The target was a PilZ domain-containing protein from Myxococcota: MQERRSATRIDKVFRVLISTEELGDQWYVARNISSTGMFVEMSEPLPLRTKVIVRFALPGEDAAICAMARVQNHYYLHYNEGDDLRGLTGVGVRFLRFVPEVGAPVPRHKLH

The starting design was a 63-residue minibinder: SMYFYLNGKRYDSIREFLRALREEYERMMRSGSSEDRESRENFKAFFRILMSDPEFQRYMASL

A model of the two together, with the target as the first chain:
Amino acid sequence: MQERRSATRIDKVFRVLISTEELGDQWYVARNISSTGMFVEMSEPLPLRTKVIVRFALPGEDAAICAMARVQNHYYLHYNEGDDLRGLTGVGVRFLRFVPEVGAPVPRHKLH
Amino acid sequence: SMYFYLNGKRYDSIREFLRALREEYERMMRSGSSEDRESRENFKAFFRILMSDPEFQRYMASL
């Protein structure tokens, strides 16, 4: 099977700010990114197909990136450890378009 | 006990979960849509994390 896609995911761990009308701005940790999307750890997943605004700067980069995205996938593994529910939770988001950073930009010291 | 989710659907068996993952992967590989290409990348990201997880490894070893 030949790899044919142009959007190569890069494994990088960084903080992202995700904005929704219902929850406002919330910080998450992204695990990878490409030009078309990212995989984000999220303990309480946003509903599939929810449109969100994603703001971030890649490690080593000064410029903030702002994109409209849509929740594409939920992938979860859950297990009980005594009374605790534990697990891995990940949400894939797909970038719909990149937009100009407007309003109050994300503080740069919280990026990265 | 351990249970699994794939896009909102719950699986209580590793066999059923892996089957569902395989079927979803095959579906995504047949699709030419950009949406499904993105899903494929998210699948790969999850699978890599899952296979590296010590708790998951301990669970598999206990079977």

The site lay along the edge and face of a target β-sheet. The binder's first strand paired with the edge through backbone hydrogen bonds to target His74, Tyr76, His78 and Asn80. Its second helix covered a hydrophobic patch of target Phe39, Tyr75, Leu77 and Leu88 and a polar region around target Arg9, Arg49, Gln72 and Arg94, while its third helix reached target Tyr79. All structures and binding effects described here were computed, and experiments might show something different.

The first mutant changed binder tyrosine 3 to glutamate, asparagine 7 to aspartate and serine 39 to arginine. Tyr3 had rested on target His78 and Leu85, Asn7 had hydrogen-bonded to target His74, and Ser39 to target Gln72 and Asn73. Predicted binding was about the same, so the starting design remained the parent sequence. Glu3 lost the ring's packing and Arg39 merely leaned on target Gln72, but Asp7 added a contact with target Asn73. The strand's backbone bonds survived, which may explain the tolerance.

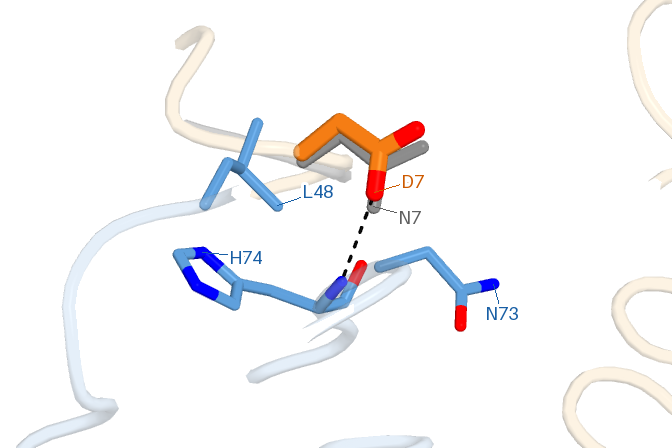
Binder asparagine 7 to aspartate beside target Leu48, Asn73 and His74, with the old side chain gray, the new one orange and target residues blue. Each close-up shows one of several predicted models, with close polar atoms joined by dashes; some don't hold up in repeat predictions, and the text doesn't count them.

Next, tyrosine 3 to leucine was combined with leucine 6 to glycine and isoleucine 49 to threonine. Besides Tyr3's contacts, this involved those of Leu6 with target Tyr75 and of Ile49 with target Arg31, Phe39 and Leu88. The mutant was predicted to bind worse. It could not be placed reliably on the target, although lost hydrophobic surface and a more flexible strand were plausible causes.

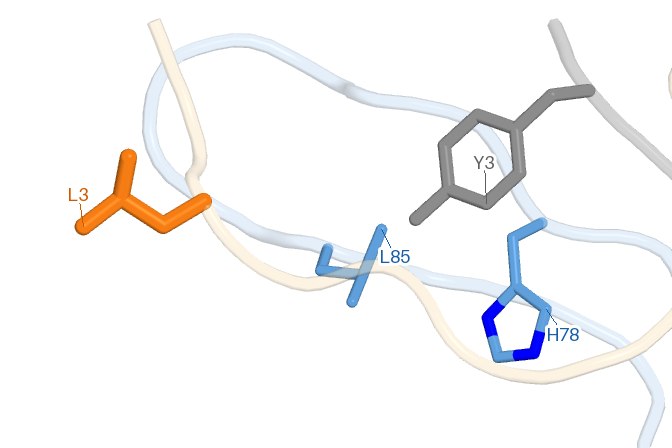
Binder tyrosine 3 to leucine, overlaid on the parent's pose near target His78 and Leu85.

Another mutant changed tyrosine 3 to serine and glutamate 55 to phenylalanine. Glu55, in the third helix, had lain against target Tyr79 and close to the like charge of target Glu81. This pair was expected to help greatly, and the mutant became the parent sequence. Ser3 kept the backbone bond to target His78, and Phe55 packed against target Tyr79. Relief of charge repulsion was a likely contributor, though neither replacement was tested alone.

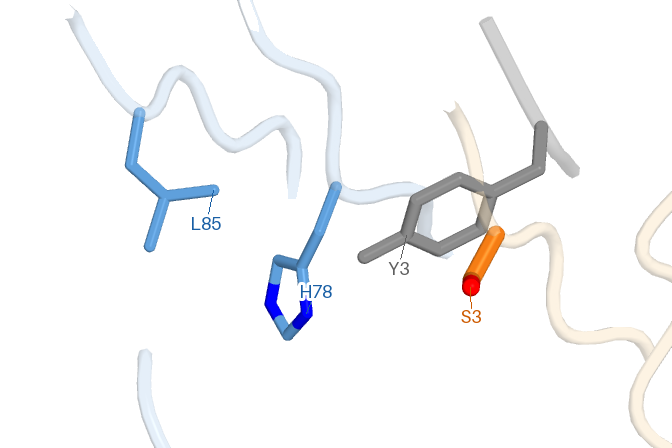
Binder tyrosine 3 to serine, with target His78 and Leu85.

Phenylalanine 46 to arginine was then paired with arginine 58 to tyrosine. Phe46, in the second helix, had sat among target Phe39, Tyr75 and Tyr76, whereas Arg58 had no lasting partner. The prediction was for much worse binding, and no dependable complex emerged. Burying a charge in the hydrophobic patch was probably costly.

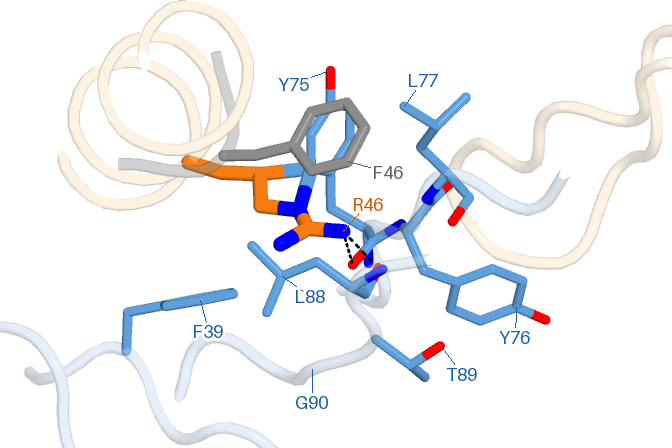
Binder phenylalanine 46 to arginine, among target Phe39, Tyr75, Leu77 and Leu88.

The next replacements were methionine 2 to phenylalanine, tyrosine 5 to arginine and phenylalanine 55 to serine. The old residues had touched target Leu77, Tyr76 and Tyr79, respectively. The mutant was predicted to bind better, and all three were carried forward. Phe2 and Arg5 preserved the strand's contacts, while Ser55 hydrogen-bonded to target Tyr79 and Glu81. A small hydroxyl group seemed to suit that polar spot, but its share of the gain could not be separated.

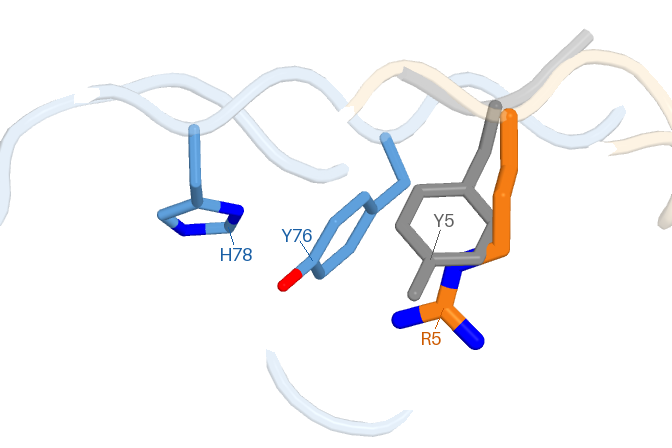
Binder tyrosine 5 to arginine, beside target Tyr76 and His78.

In the second helix, glutamate 38 to lysine was tried with glutamate 41 to tryptophan. Glu38 had formed a salt bridge with target Arg9 and contacted target Thr36, Gly37 and Arg94; Glu41 had met target Ser6 and Arg9. Together they were expected to hurt badly. Lys38 only grazed the target, Trp41 rested on target Ala7, and nearby hydrogen bonds disappeared. Removing two acids and adding a positive charge probably mismatched this arginine-rich surface.

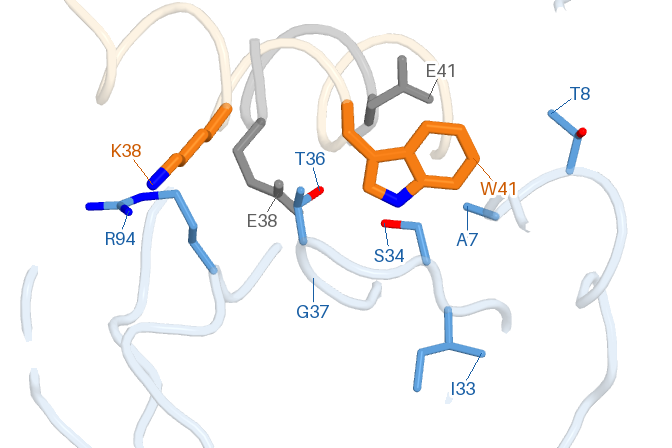
Binder glutamate 38 to lysine and glutamate 41 to tryptophan, near target Ala7, Thr36 and Arg94.

A further mutant changed binder arginine 5 to proline, glutamate 41 to asparagine and phenylalanine 43 to valine. Arg5 had paired with the backbone of target Tyr76, Glu41 had touched target Ser6 and Arg9, and Phe43 had lain against target Tyr75. Predicted binding was far worse, with no trustworthy binding mode. Proline lacks the amide hydrogen used in strand pairing, which offered one explanation among several.

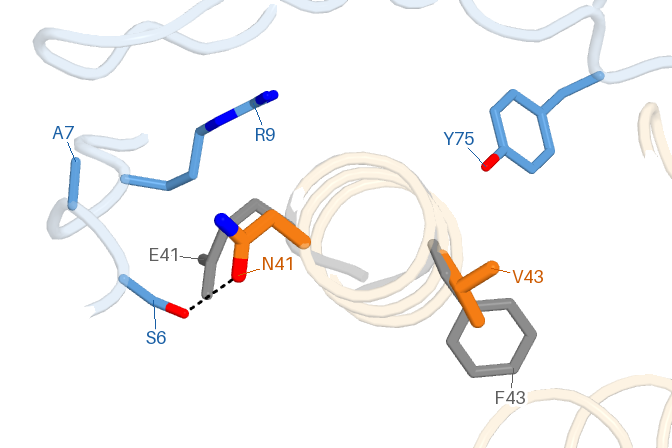
Binder glutamate 41 to asparagine and phenylalanine 43 to valine, with target Ser6, Ala7, Arg9 and Tyr75.

Asparagine 7 to aspartate returned alongside glutamate 38 to serine. Asn7 had bonded to target His74, and Glu38 had bridged to target Arg9. The pair was expected to make little difference, and the parent sequence was kept. Ser38 retained only a contact with target Arg94, but Asp7 gained target Leu48 and Asn73, and binder Ala45 and Arg48 engaged target Arg9. These gains may have offset the missing salt bridge.

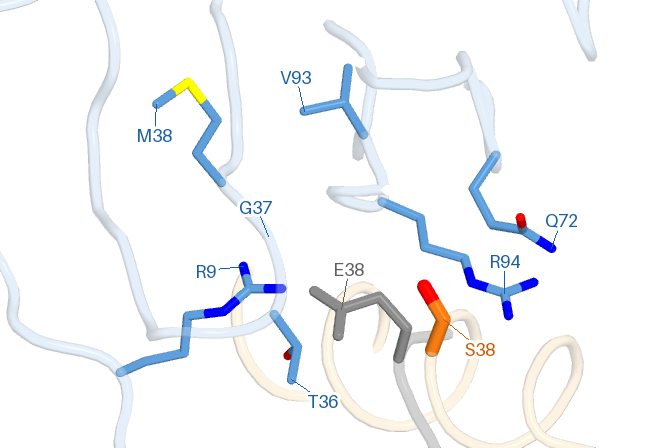
Binder glutamate 38 to serine, near target Arg9, Thr36 and Arg94.

Phenylalanine 4 to isoleucine was next joined with alanine 45 to leucine. Phe4 had packed from the strand against target Leu77, while Ala45 had just brushed target Arg9, Asn32 and Phe39. This mutant was predicted to bind much worse, and its position on the target was uncertain. The strand may have needed its aromatic ring, or leucine may have crowded the helix against the sheet.

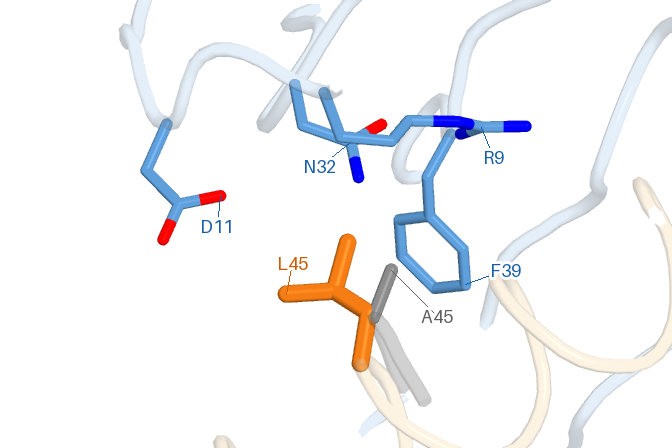
Binder alanine 45 to leucine, facing target Arg9, Asp11, Asn32 and Phe39.

Two aromatic residues were then replaced, phenylalanine 46 to tryptophan and phenylalanine 56 to arginine. Phe46 had contacted target Phe39, Tyr75, Leu77 and Leu88, and Phe56 had covered target Leu77 and Tyr79. The combination was expected to hurt severely. No reliable arrangement was found; tryptophan was perhaps too bulky for the patch, and arginine a poor partner for target Leu77.

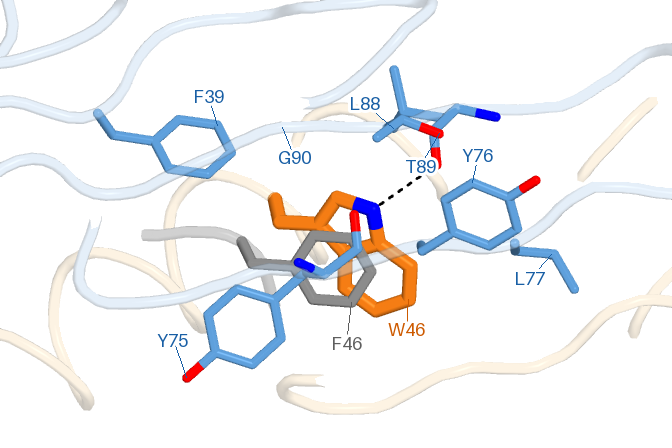
Binder phenylalanine 46 to tryptophan, among target Phe39, Tyr75, Leu77 and Leu88.

Glutamate 35 to proline was tested alone. Near the start of the second helix, Glu35 had made a salt bridge with target Arg49 and a backbone hydrogen bond to target Gln72. Much worse binding was predicted. Pro35 scarcely reached target Gln72 and Arg94, and binder Ser34 lost its bond to the latter. The loss of these polar links probably loosened this end of the helix.

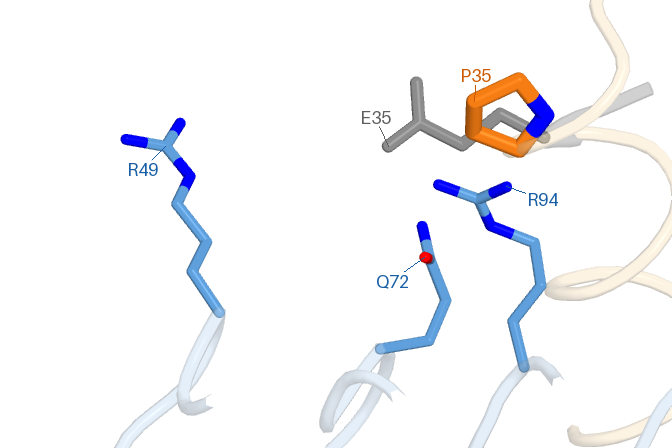
Binder glutamate 35 to proline, with target Arg49, Gln72 and Arg94.

In the binder's strand, phenylalanine 4 to methionine accompanied arginine 5 to tyrosine. The old residues had touched target Leu77 and Tyr76, respectively. The mutant was predicted to bind worse. Both new residues kept those partners, so the local contacts did not explain the result, though farther away binder Glu35 lost its salt bridge with target Arg49.

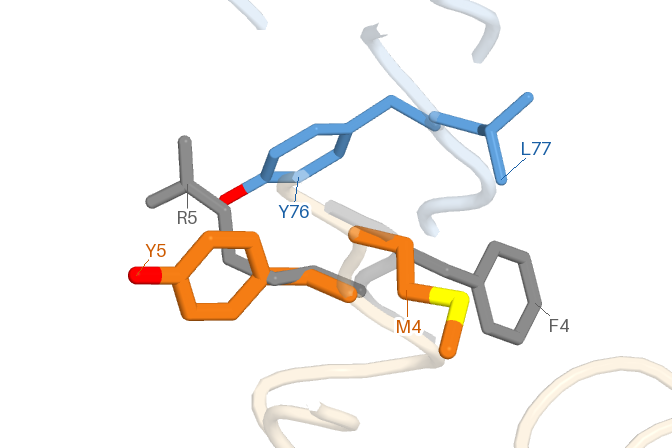
Binder phenylalanine 4 to methionine and arginine 5 to tyrosine, beside target Tyr76 and Leu77.

Glutamate 38 to serine was revisited with serine 55 to alanine. Glu38 had paired with target Arg9, and Ser55 had bonded to target Tyr79 and Glu81. These replacements were expected to hurt. Ser38 again touched only target Arg94, and Ala55 lost both hydrogen bonds. Since Ser38 had been tolerated earlier, suspicion fell on the missing hydroxyl at position 55, although Asp7 was no longer present to compensate.

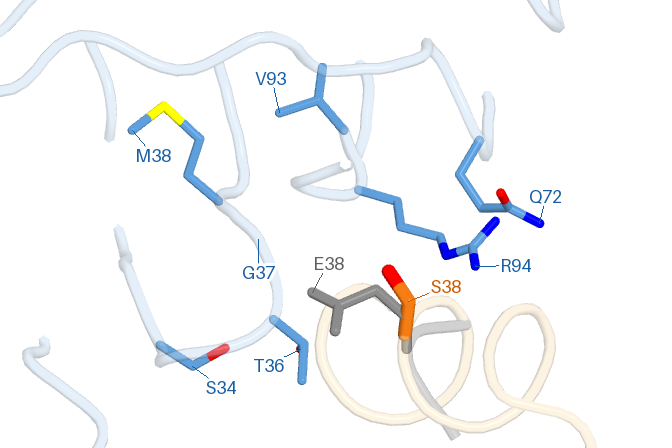
Binder glutamate 38 to serine, near target Thr36, Gly37 and Arg94.

Binder arginine 5 to tyrosine was also combined with glutamate 41 to valine. Arg5 had lain along target Tyr76, and Glu41 against target Ser6 and Arg9. The mutant was predicted to bind far worse and yielded no credible complex. Tyr5 had been compatible with strand pairing before, so valine, a poor helix former with no charge to complement target Arg9, may have added to the damage.

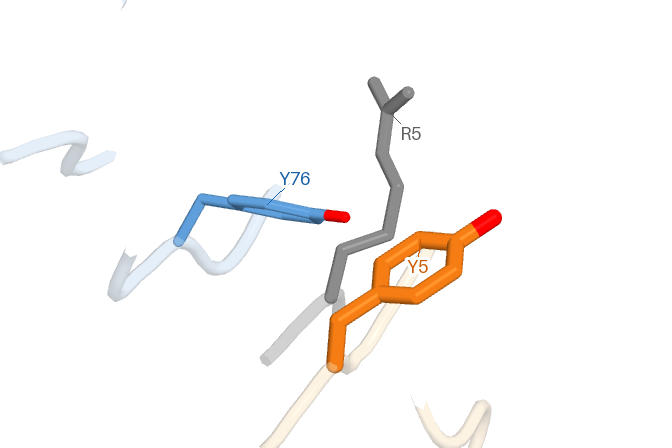
Binder arginine 5 to tyrosine, beside target Tyr76.

Serine 3 to glutamate was made on its own. Ser3 had offered only a backbone bond to target His78. The replacement was expected to help, and it entered the parent sequence. Glu3 kept that bond and reached target Tyr76, while binder Phe4 gained target Tyr75. The added packing probably accounted for the gain, but it seemed to depend on context, since Glu3 had not made that contact in the first mutant.

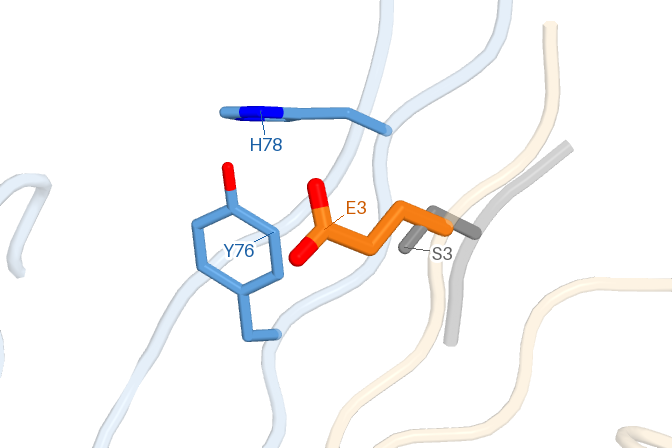
Binder serine 3 to glutamate, with target Tyr76 and His78.

From this parent came glutamate 3 to arginine, glutamate 41 to alanine and leucine 50 to isoleucine. The old side chains had touched target Tyr76, Arg9 and Leu77, respectively. Worse binding was predicted. Ile50 kept target Leu77 and added target Leu88, but Arg3 held only its backbone bond, Ala41 hardly met target Arg9, and binder Phe4 and Ala45 lost packing. The losses apparently outweighed the gain.

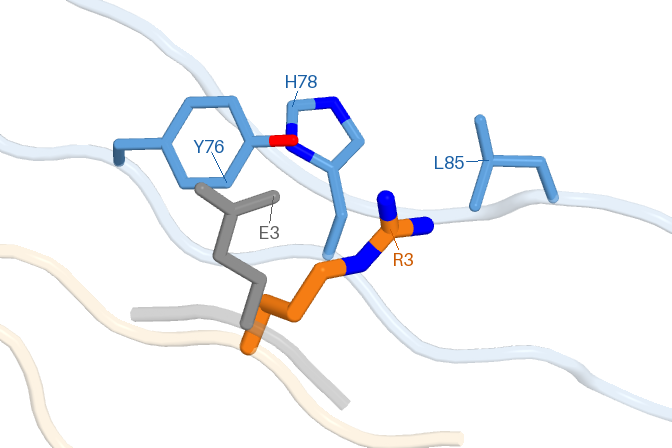
Binder glutamate 3 to arginine, near target Tyr76, His78 and Leu85.

Glutamate 35 to threonine was coupled with phenylalanine 46 to methionine. Glu35 had bridged to target Arg49 and Arg94, and Phe46 had occupied the hydrophobic patch. The pair was expected to hurt greatly. Thr35 made neither salt bridge, and Met46 no longer reached target Leu77, although neighboring residues found new contacts. Either loss could have mattered, and the first echoed the result with Pro35.

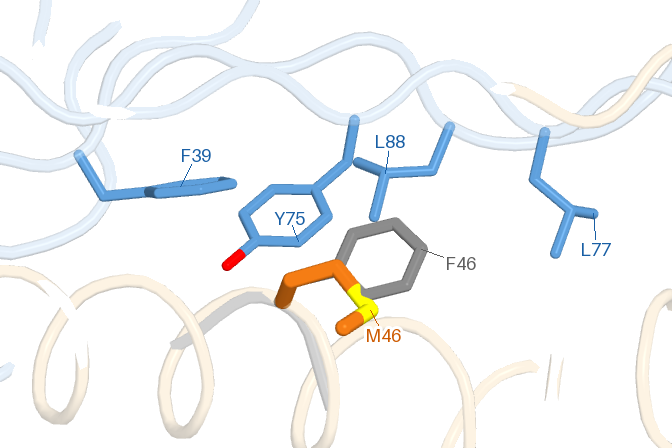
Binder phenylalanine 46 to methionine, among target Phe39, Tyr75, Leu77 and Leu88.

Another mutant carried arginine 37 to proline and serine 55 to glutamine. Arg37 had bonded to the backbone of target Arg5, while Ser55 had engaged target Tyr79, Glu81 and Arg86. It was predicted to bind much worse. Pro37 had no stable partner, Gln55 kept only target Arg86, and binder Glu35 lost target Arg49. Proline may have distorted the second helix, and glutamine may have been too long to reproduce serine's bonds.

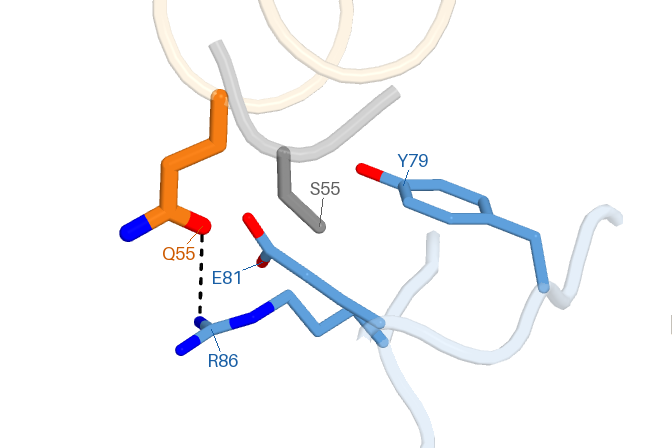
Binder serine 55 to glutamine, with target Tyr79, Glu81 and Arg86.

Phenylalanine 4 to glutamine was examined singly. Phe4 had rested against target Tyr75 and Leu77. Predicted binding was far worse, and the binder had no well-defined placement. A polar amide probably could not stand in for the ring on this hydrophobic surface, consistent with the setbacks in mutants carrying isoleucine or methionine here.

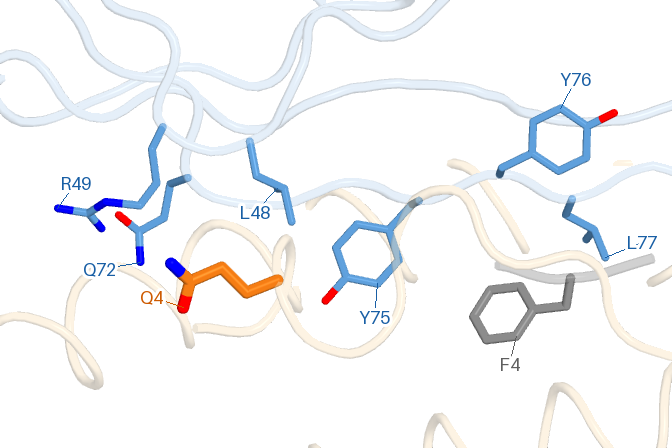
Binder phenylalanine 4 to glutamine, overlaid on the parent's pose near target Tyr75, Tyr76 and Leu77.

The best design overall was the parent sequence that had acquired Glu3: SFEFRLNGKRYDSIREFLRALREEYERMMRSGSSEDRESRENFKAFFRILMSDPSFQRYMASL

It differed from the start by methionine 2 to phenylalanine, tyrosine 3 to glutamate, tyrosine 5 to arginine and glutamate 55 to serine, and it was predicted to bind far better.

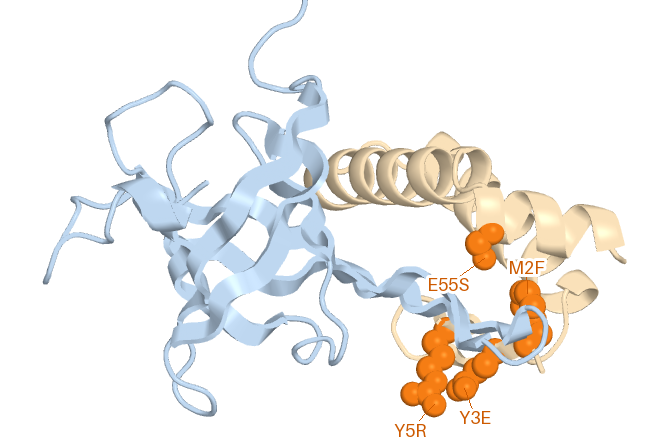
The whole final complex, with the target pale blue, the binder pale orange and side chains that differ from the start as orange spheres.

The predictions favored a binder that paired a strand with the target's edge from His74 to Asn80 and covered the adjoining hydrophobic patch. Binder Phe4 had the clearest individual support, while Phe43, Phe46, Ile49 and Phe56 supplied further packing and were changed only in combinations. Along the strand, glutamate was preferred to serine at position 3, and both mutants that returned position 5 from arginine to tyrosine fared worse.

Around this core, the predictions favored acidic binder residues facing the target's arginines, above all Glu35 and less certainly Glu41 and Glu38, the last of which could give way to serine in one setting. At binder position 55 they favored a small, neutral hydrogen-bonding side chain beside target Tyr79 and Glu81. They weighed against placing like charges together, putting polar or ill-fitting side chains on the hydrophobic patch, and introducing proline into the pairing strand or the second helix.